# Design notebook: a minibinder against a Burkholderiales glutathione S-transferase family protein

The target is a glutathione S-transferase family protein from Burkholderiales; the chain shown may be one domain of it. All structures here are modelled, and every verdict on binding is a computed one, resting on how a structure prediction model rated the interface, not on a measurement.

Target sequence: AIEMWLGETYGVKSGLWPAEGTPERLQAMAWSTWSYVTYGAQLVRLQAARDLGTPDDAHGTAAHKGMDELLSLLDARLAAQPWMLGQSYSLVDLIVASVIGYSAYIGAPVASHPTTLAWLQKVQARPAMQIDA

Starting design, the first incumbent: HRRRRREEEELSLEALIPIFVNMFEETFSDSSPRARALVRRARRLARRHPPRSGSSRSLRELYRRARRLVKDDPAFPLHFIIRLKILFEIFEN

The predicted pose of the binder on its target:
């Protein structure tokens, strides 16, 4: 995706994206892909139910439950380390938090996952995440 | 038969920002005060990173491709916001 290309092209020199050939690069790609594809599939499903005006129908309910389960996975990772790739902030935090934050706006159960919520708030406080600035 | 040519063309920030800004405005409709402030922020960043040789061709090609993708991408609004945030994170600090 273009987001990962931006990280690879411009982020390595600035210390925001892992260098090619490192184990951290694989984690960066895996979690960015997880947010777009794995979590994103449930997000799209919830969005579709909301677009029909029935966010609580069977599809919206299933998507909500699916995101709740996936947020538990994210919560466990963030309990073990402060940032998605370890001890330092990276563009993976920006990418994943943007997806998670949007999902919260449309009704995903992010507030029920306090470790994830605290991390989300930290990322959202960064100037780059302040779209009004 | 034309030979395949591999020519790496470095994309400048000035090439990327107008494309993302135009897509952002089209996606979120109208120039709200928030949207205009974001556009101004992105354009200020672009001025600090002037284009390199060949950037004009790259910009036109990227813009044309991006417009075609916008019509067919249901995830476009979120992805383009993320791309702007990435540019801000890398280049504003």
């Amino acid at each position: 995706a273009i987001e990962m290309w931006l990280g690879e092209t411009y982020g390595v020199k600035s210390g925001l994206w892992p260098a090619e050939g490192t184990p951290e690069r694989l984690q960066a790609m895996a979690w960015s892909t997880w947010s777009y594809v794995t979590y994103g599939a449930q997000l799209v499903r919830l969005q579709a139910a909301r677009d029909l005006g029935t966010p609580d129908d069977a599809h919206g309910t299933a998507a909500h439950k699916g995101m709740d389960e996936l947020l538990s996975l994210l919560d466990a990772r963030l309990a073990a380390q402060p940032w998605m790739l370890g001890q330092s902030y990276s563009l993976v935090d920006l990418i994943v938090a943007s997806v998670i934050g949007y999902s919260a706006y449309i009704g995903a159960p992010v507030a029920s996952h306090p470790t994830t919520l605290a991390w989300l708030q930290k990322v959202q406080a960064r100037p780059a995440m302040q779209i009004d600035a | 038969h034309r030979r395949r040519r591999r020519e790496e063309e470095e994309l400048s920030l000035e090439a990327l920002i107008p494309i993302f800004v135009n897509m952002f405005e089209e996606t979120f409709s109208d120039s709200s005060p928030r949207a205009r402030a974001l556009v101004r922020r992105a354009r200020r960043l672009a001025r600090r990173h002037p284009p390199r040789s060949g950037s004009s061709r790259s910009l036109r090609e990227l813009y044309r491709r991006a417009r075609r993708l916008v019509k067919d991408d249901p995830a476009f609004p979120l992805h383009f916001i993320i791309r702007l945030k990435i540019l801000f994170e890398i280049f504003e600090n």

## Trial 1: Phe20Tyr

Phe20, in the binder's helix 1, becomes tyrosine. The change is predicted to be tolerated, scoring level with the incumbent, which stays. Phe20 makes only marginal contact with the target's Ile2 and Leu6. Tyr20 rests more firmly against Ile2 but no longer reaches Leu6. Tyrosine keeps the aromatic ring and adds a hydroxyl, and at such a lightly used position that probably matters little.

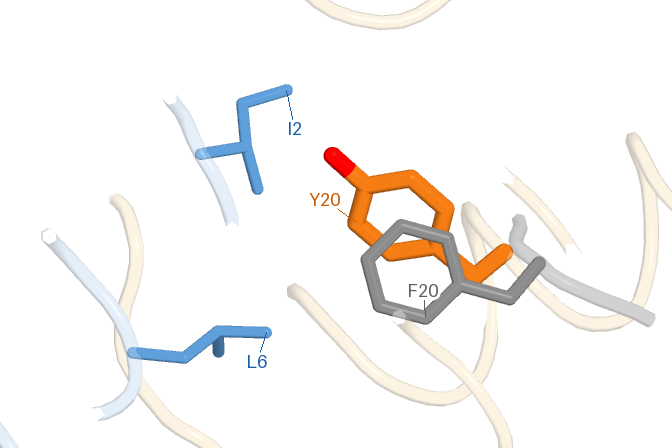
Close-up of Phe20Tyr, with the old side chain in gray, the new one in orange and the target's Ile2 and Leu6 in blue. Here and below, any dashes link polar atoms that lie close in one sampled model; some don't hold up in repeat predictions, and the text doesn't count them.

## Trial 2: Lys85Ser and Glu89Phe

Two helix 4 residues change together: Lys85 to serine and Glu89 to phenylalanine. The pair is predicted to be severely damaging, and the incumbent stays. In the incumbent, Lys85 lies against the target's Leu94 and Met129. Glu89 hydrogen-bonds to Tyr89, forms a salt bridge with Arg126, and packs on Tyr89, Leu91, Leu94 and Ala128. The model cannot place the variant with confidence, so no new contacts can be read. Losing the charge that pairs with Arg126 may contribute, but the two changes cannot be separated here.

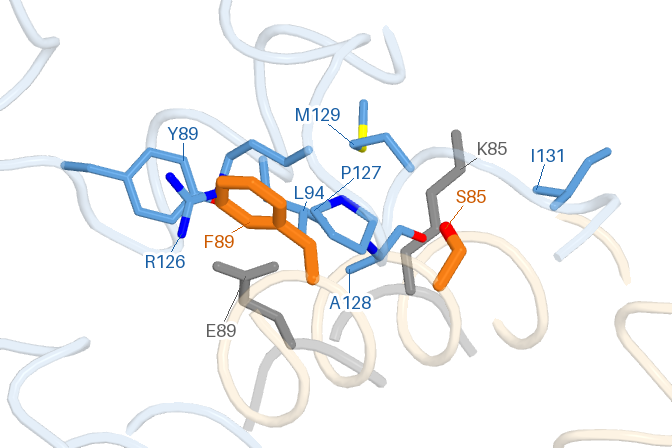
Close-up of Lys85Ser and Glu89Phe, the variant laid onto the earlier design's pose, with the target's Tyr89, Leu94, Arg126, Pro127, Ala128, Met129 and Ile131.

## Trial 3: Glu89Arg

Glu89 changes alone this time, to arginine. The variant is expected to be a far weaker binder, so the incumbent is kept. Glutamate at this helix 4 position pairs with the target's Arg126 and hydrogen-bonds to Tyr89. Arginine reverses the charge, and the likely cost is that two positive groups now face each other where a salt bridge had been. The model finds no reliable placement for the new side chain.

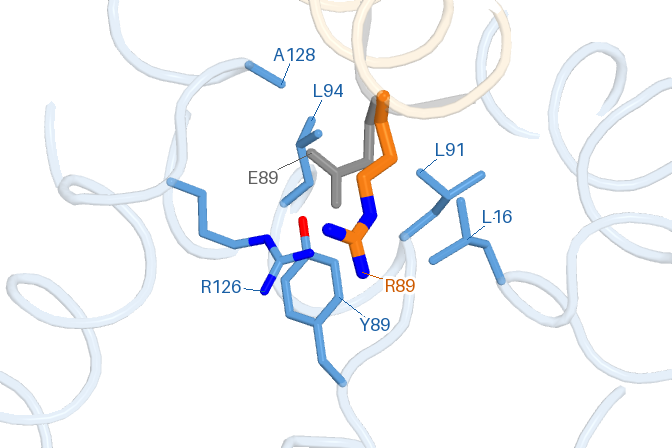
Close-up of Glu89Arg, the variant laid onto the earlier design's pose, with the target's Leu16, Tyr89, Leu91, Leu94, Arg126 and Ala128.

## Trial 4: Arg34Ala

Arg34, in helix 2, is cut back to alanine. In silico the result is a draw, and the incumbent remains. Arg34 packs on the target's Ile131, while Ala34 has no lasting contact with the target. In the variant, the binder's Lys85 picks up packing on Ile131. That substitution may be why so large a trim costs so little.

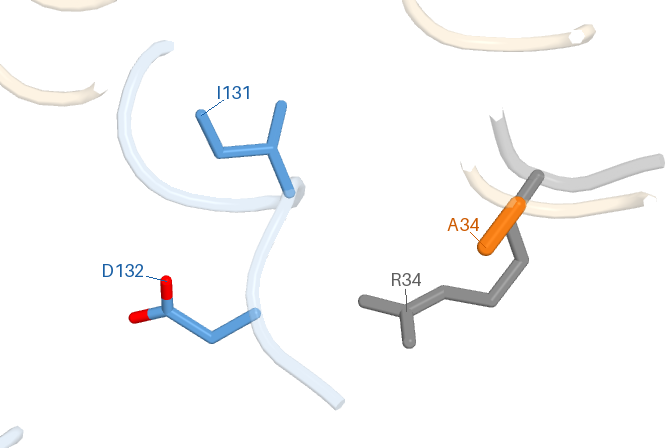
Close-up of Arg34Ala, with the target's Ile131 and Asp132.

## Trial 5: Arg41Trp and Lys85Ile

Arg41 in helix 2 becomes tryptophan, and Lys85 in helix 4 becomes isoleucine. The double change scores far below the incumbent, which is retained. Arg41's side chain hydrogen-bonds to the backbone of the target's Pro127 and Gln130; Lys85 packs on Leu94 and Met129. Both changes remove a positive charge, and tryptophan is poorly suited to replacing arginine's several hydrogen bonds, which may explain part of the loss. The variant's pose is too uncertain to show more, or to divide the blame.

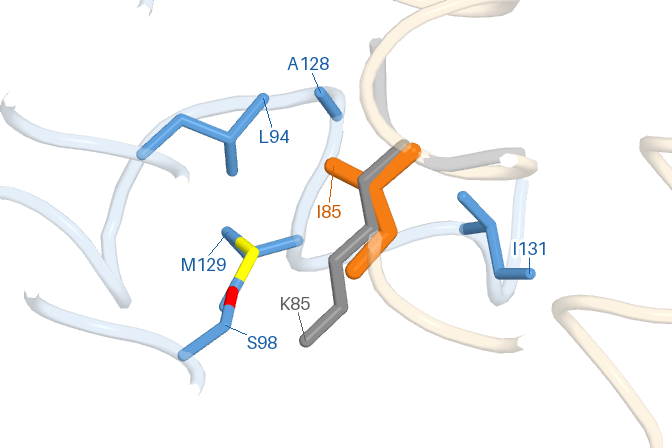
Close-up of Lys85Ile, with the target's Leu94, Ser98, Ala128, Met129 and Ile131.

## Trial 6: Ile86Val and Glu89Met

Helix 4 takes two changes, Ile86 to valine and Glu89 to methionine. Together they are predicted to weaken binding greatly, and the incumbent holds. Ile86 packs on the target's Glu3, Leu6, Leu91 and Ile95, and valine is only slightly smaller. Methionine can fill space at position 89 but cannot carry the charge that meets Arg126. That makes Glu89Met the likelier culprit, though the pair was not split and the variant has no trustworthy pose.

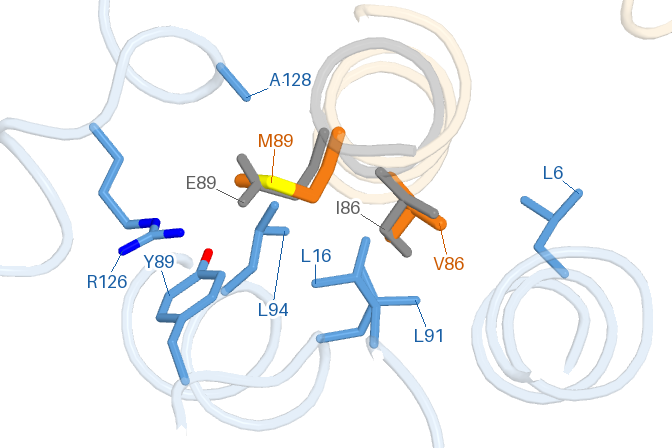
Close-up of Ile86Val and Glu89Met, with the target's Leu6, Leu16, Tyr89, Leu91, Leu94, Arg126 and Ala128.

## Trial 7: Thr27Asn and Arg83Ile

Thr27 in helix 1 becomes asparagine, and Arg83 in helix 4 becomes isoleucine. This pair outperforms the incumbent in silico and replaces it; both changes are carried forward. Residue 27 has no lasting target contact before or after. Arg83 forms a salt bridge with the target's Glu3 and packs on Ile2, Glu3 and Leu6. Ile83 gives up the salt bridge and keeps Ile2 and Glu3, while the binder's Leu87 now covers Leu6. A greasy side chain beside Ile2 may be the better fit, but the gain belongs to the pair as tested.

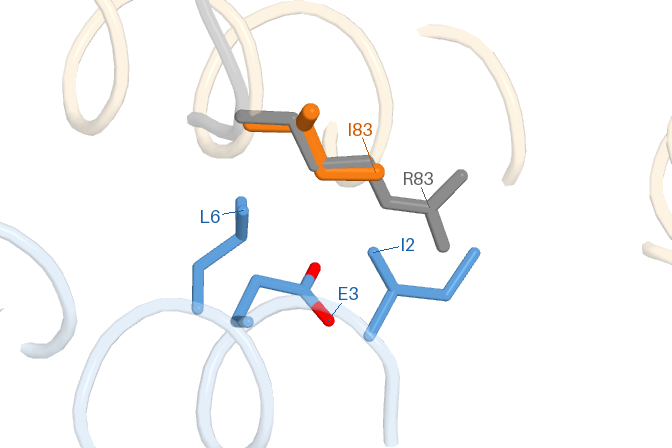
Close-up of Arg83Ile, with the target's Ile2, Glu3 and Leu6.

## Trial 8: Ile86Arg

Ile86, in the middle of helix 4, becomes arginine. The change is predicted to be highly damaging, and the incumbent stays. Ile86 sits among the target's Leu6, Leu91 and Ile95, with Glu3 alongside. Arginine brings length and charge to a mostly hydrophobic setting, and the nearby Glu3 apparently does not make up for that. The model offers no dependable pose for Arg86.

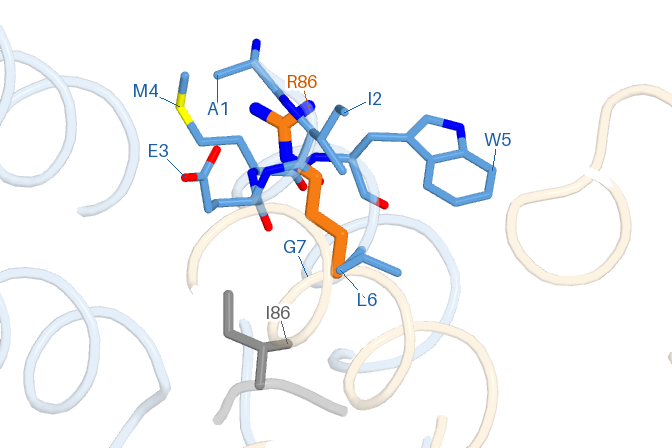
Close-up of Ile86Arg, the variant laid onto the earlier design's pose, with the target's Ala1, Ile2, Glu3, Met4, Trp5, Leu6 and Gly7.

## Trial 9: His79Arg and Ile82Thr

Two more helix 4 residues change: His79 to arginine and Ile82 to threonine. The pair is predicted to be neutral, so the incumbent is unchanged. His79 hydrogen-bonds to the target's Glu3 and packs on Glu3 and Tyr36. Arg79 forms a salt bridge with Glu3 and still packs on Tyr36. Thr82 keeps Ile95 and Ser98 but lets go of Glu3. Both side chains hold most of their old partners, which fits the level result.

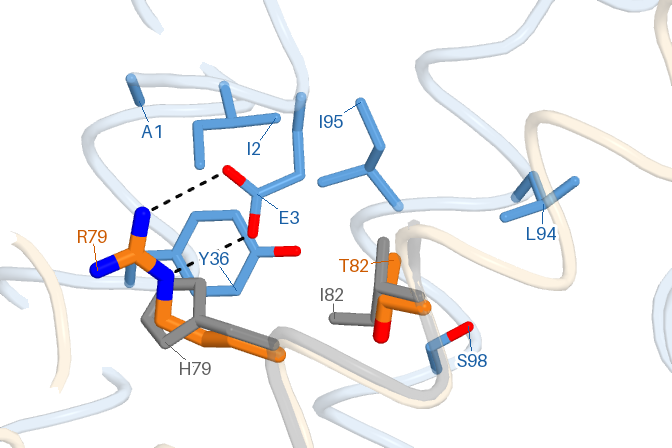
Close-up of His79Arg and Ile82Thr, with the target's Ala1, Ile2, Glu3, Tyr36, Leu94, Ile95 and Ser98.

## Trial 10: Leu38Trp and Glu89Trp

Leu38 in helix 2 and Glu89 in helix 4 both become tryptophan. The variant is expected to bind far more weakly, and the incumbent is kept. Leu38 packs on the target's Ile131; Glu89 holds its salt bridge with Arg126 amid packing on Tyr89, Leu91, Leu94 and Ala128. Tryptophan is bulky at both sites and uncharged at 89, so either change could be harmful. With no firm pose, the contacts cannot say which.

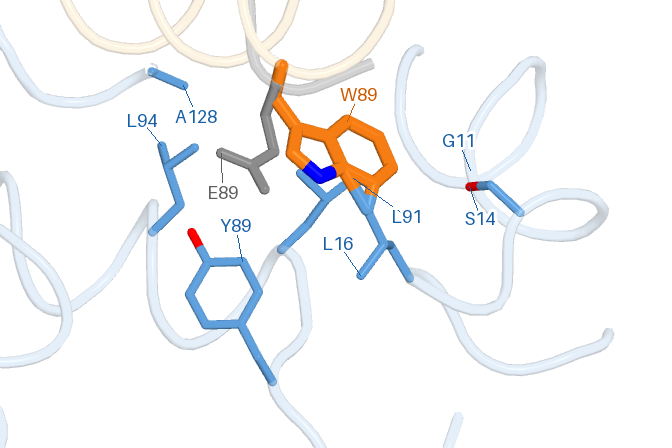
Close-up of Glu89Trp, with the target's Gly11, Ser14, Leu16, Tyr89, Leu91, Leu94 and Ala128.

## Trial 11: Leu78Met and Glu89Gln

Leu78, at the start of helix 4, becomes methionine, and Glu89 becomes glutamine. The two are predicted to be tolerated together, with no change of incumbent. Met78 keeps the target's Val99 but loses Tyr102. Gln89 loses the salt bridge with Arg126, yet it keeps all the old packing, adds Leu16 and hydrogen-bonds to Tyr89. The binder's Lys85 also drops a hydrogen bond to Ser98. Glutamine is close to glutamate in size and still polar, which may be enough at this position.

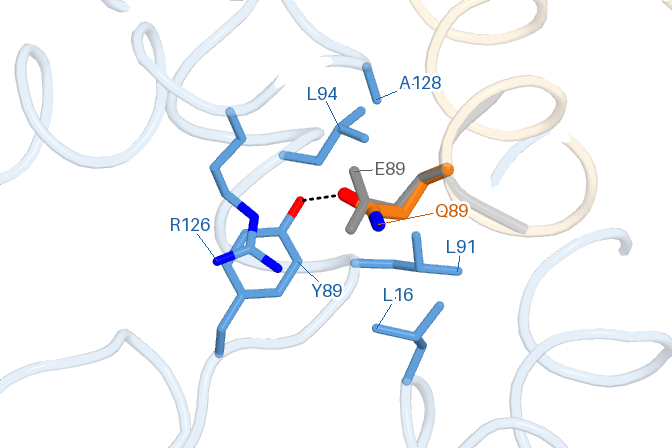
Close-up of Glu89Gln, with the target's Leu16, Tyr89, Leu91, Leu94, Arg126 and Ala128.

## Trial 12: Ile90Arg

Ile90, near the end of helix 4, becomes arginine. It scores far below the incumbent, which remains in place. Ile90 packs on the target's Tyr10 and Leu91. A charged side chain is probably a poor replacement for a greasy one against those two residues. Arg90 cannot be confidently positioned, so the model shows no new partner for it.

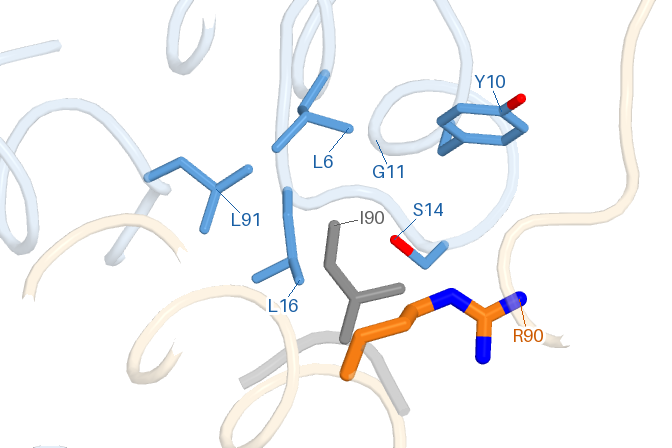
Close-up of Ile90Arg, with the target's Leu6, Tyr10, Gly11, Ser14, Leu16 and Leu91.

## Trial 13: Leu13Tyr

Leu13, in helix 1, becomes tyrosine. The computed effect is negligible, and the incumbent stays. Leucine grazes the target's Tyr10, and tyrosine does no more than that. With so little contact on either side of the change, a flat outcome is unsurprising.

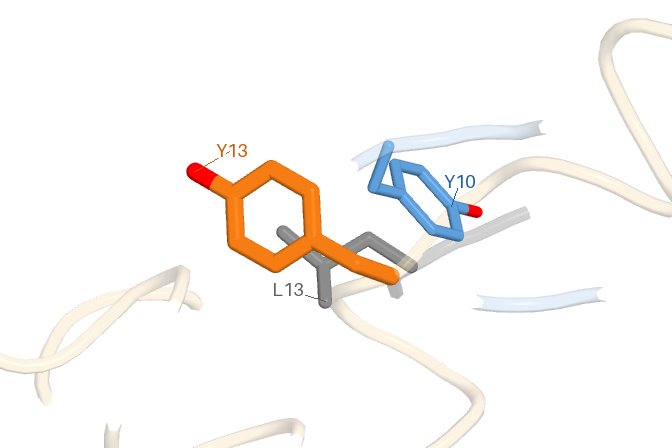
Close-up of Leu13Tyr, with the target's Tyr10.

## Trial 14: Leu38Val and Ile82Thr

Leu38 becomes valine in helix 2, and Ile82 again becomes threonine in helix 4. The pair is predicted to match the incumbent, which is not replaced. Val38 still packs on the target's Ile131. Thr82 keeps Glu3, Ile95 and Ser98 and adds a hydrogen bond to Tyr36, which the binder's Leu78 now also touches. The extra contacts bring no predicted gain, and the contacts alone do not show why.

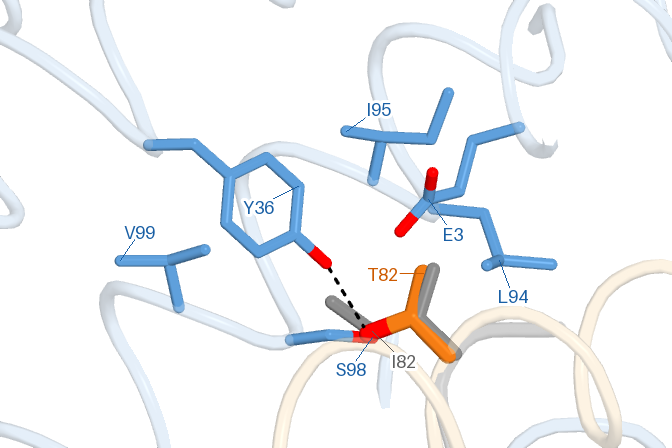
Close-up of Ile82Thr, with the target's Glu3, Tyr36, Leu94, Ile95, Ser98 and Val99.

## Trial 15: Ile83Trp and Leu87Met

In helix 4, the incumbent's Ile83 becomes tryptophan and Leu87 becomes methionine. The result is level in silico, and the incumbent stands. Trp83 keeps its packing on the target's Ile2 and Glu3 and adds a hydrogen bond to Glu3. Met87 loses the contact Leu87 had with Leu6. One contact gained and one lost may roughly cancel.

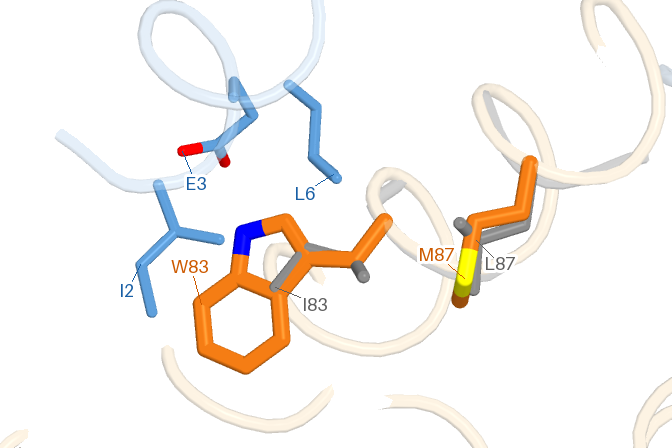
Close-up of Ile83Trp and Leu87Met, with the target's Ile2, Glu3 and Leu6.

## Trial 16: Ala75Leu and Ile90Leu

Ala75, in the loop before helix 4, becomes leucine, as does Ile90 near the helix's end. The pair is predicted to strengthen binding and becomes the new incumbent, with both changes carried forward. Ala75 has no lasting target contact; Leu75 packs on Gly40, Leu43 and Val44. Leu90 keeps Ile90's packing on Tyr10 and Leu91. Lys85 loses its hydrogen bond to Ser98. The new hydrophobic contact at 75 is a plausible source of the gain, though neither change was tested alone.

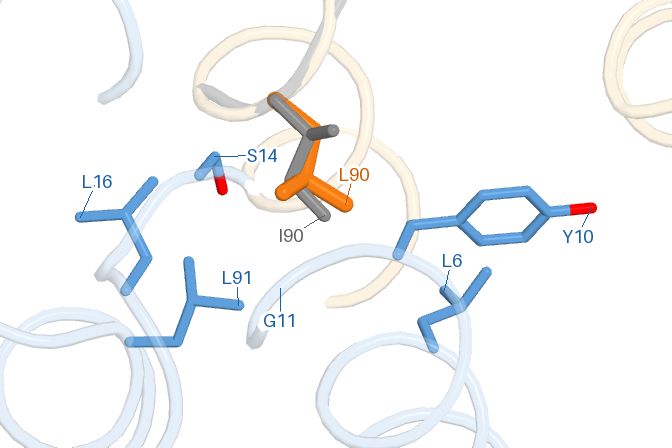
Close-up of Ile90Leu, with the target's Leu6, Tyr10, Gly11, Ser14, Leu16 and Leu91.

## Trial 17: Leu11Ile

Leu11, in the loop ahead of helix 1, becomes isoleucine. This single change scores far above the incumbent and takes its place. Both side chains pack on the target's Trp5. With Ile11, the residue's backbone also hydrogen-bonds to Tyr10, and the binder's Leu62 in helix 3 now packs on Trp5. Leucine and isoleucine are equally greasy and differ only in shape, so the benefit may come from how the loop settles. The contacts only partly account for so large a gain.

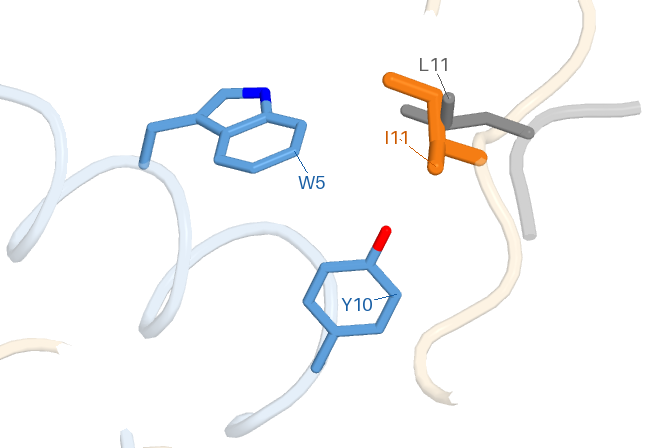
Close-up of Leu11Ile, with the target's Trp5 and Tyr10.

## Trial 18: Arg41Leu

Arg41, in helix 2, becomes leucine. The change is predicted to be severely damaging, and the incumbent is retained. Arg41 hydrogen-bonds to the backbone of the target's Pro127 and Gln130 and packs on Ala133. Leu41 packs on Ile131 instead and, lacking a polar group, cannot make those hydrogen bonds, the likeliest reason for the drop. Elsewhere, Leu16 loses Tyr10, Leu62 loses Trp5, and Arg44 loses its hydrogen bond to the backbone of Ala133. New packing by Leu38, Lys85 and Leu87 does not compensate.

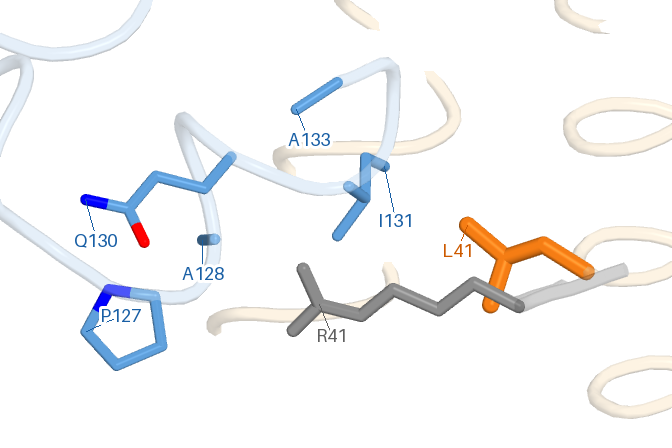
Close-up of Arg41Leu, with the target's Pro127, Ala128, Gln130, Ile131 and Ala133.

## Trial 19: Lys85Arg

Lys85, in helix 4, becomes arginine. It underperforms the incumbent in silico, by a clear but not extreme margin, and is not adopted. Arg85 keeps the packing on the target's Leu94 and Met129 and gains a hydrogen bond to Ser98. The binder's Arg44 trades its hydrogen bond to the backbone of Ala133 for a salt bridge with Asp132. On paper this looks like an even exchange or better, so the contacts do not explain the decline.

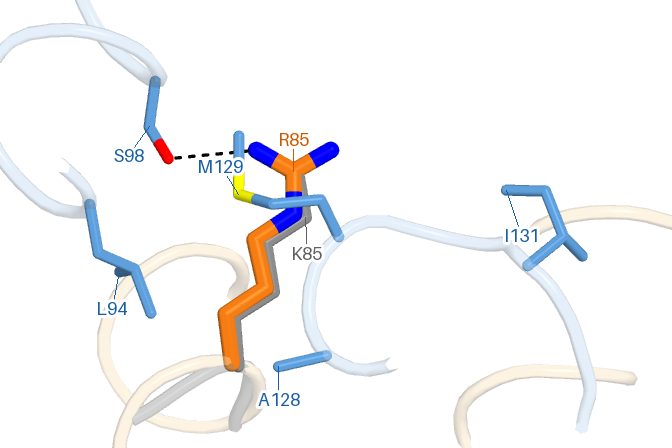
Close-up of Lys85Arg, with the target's Leu94, Ser98, Ala128, Met129 and Ile131.

## The final design

The last incumbent is the overall best. It carries Leu11Ile, Thr27Asn, Ala75Leu, Arg83Ile and Ile90Leu, and it is predicted to bind far more strongly than the starting design, through a confidently modelled interface.

Final design: HRRRRREEEEISLEALIPIFVNMFEENFSDSSPRARALVRRARRLARRHPPRSGSSRSLRELYRRARRLVKDDPLFPLHFIIILKILFELFEN

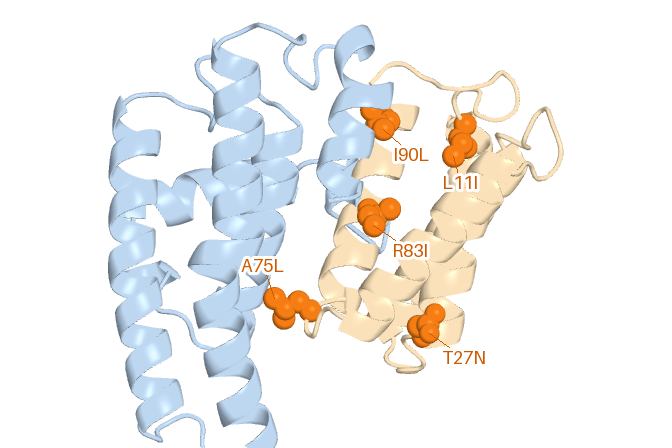
The whole final complex, with the target in pale blue, the binder in pale orange and the side chains that differ from the start as orange spheres.

## What this target wants from a binder

The predictions favor a binder whose helix 4 lays a hydrophobic face on the target, framed by a few well-placed polar residues. Position 86 calls for a greasy side chain among Leu6, Leu91 and Ile95; arginine there is predicted to be ruinous. Position 90 is similar: leucine and isoleucine both serve against Tyr10, and arginine does not. Position 83 accepts isoleucine or tryptophan beside Ile2 and Glu3, so a salt bridge to Glu3 from there seems dispensable.

Position 89 needs a polar side chain of glutamate's size. Glutamate pairs with Arg126, and glutamine was tolerated in a paired trial. Arginine alone was severely damaging; phenylalanine, methionine and tryptophan also fared badly, but always alongside another change. At position 41, arginine's hydrogen bonds to the target's backbone look hard to replace: leucine failed alone, and tryptophan failed in a pair. Lysine is the best residue seen at 85, for reasons the contacts leave open.

In the loops, isoleucine at 11, against Trp5, has the clearest support, having been tested alone. Leucine at 75, reaching Leu43 and Val44, is promising but was tested only together with Ile90Leu.

Positions 13, 20 and 34 tolerated their single changes and offer some freedom, as does 82, where threonine was twice neutral in pairs. The main things to avoid are charge in the hydrophobic stretch of helix 4, a positive charge facing Arg126, and the loss of arginine at 41.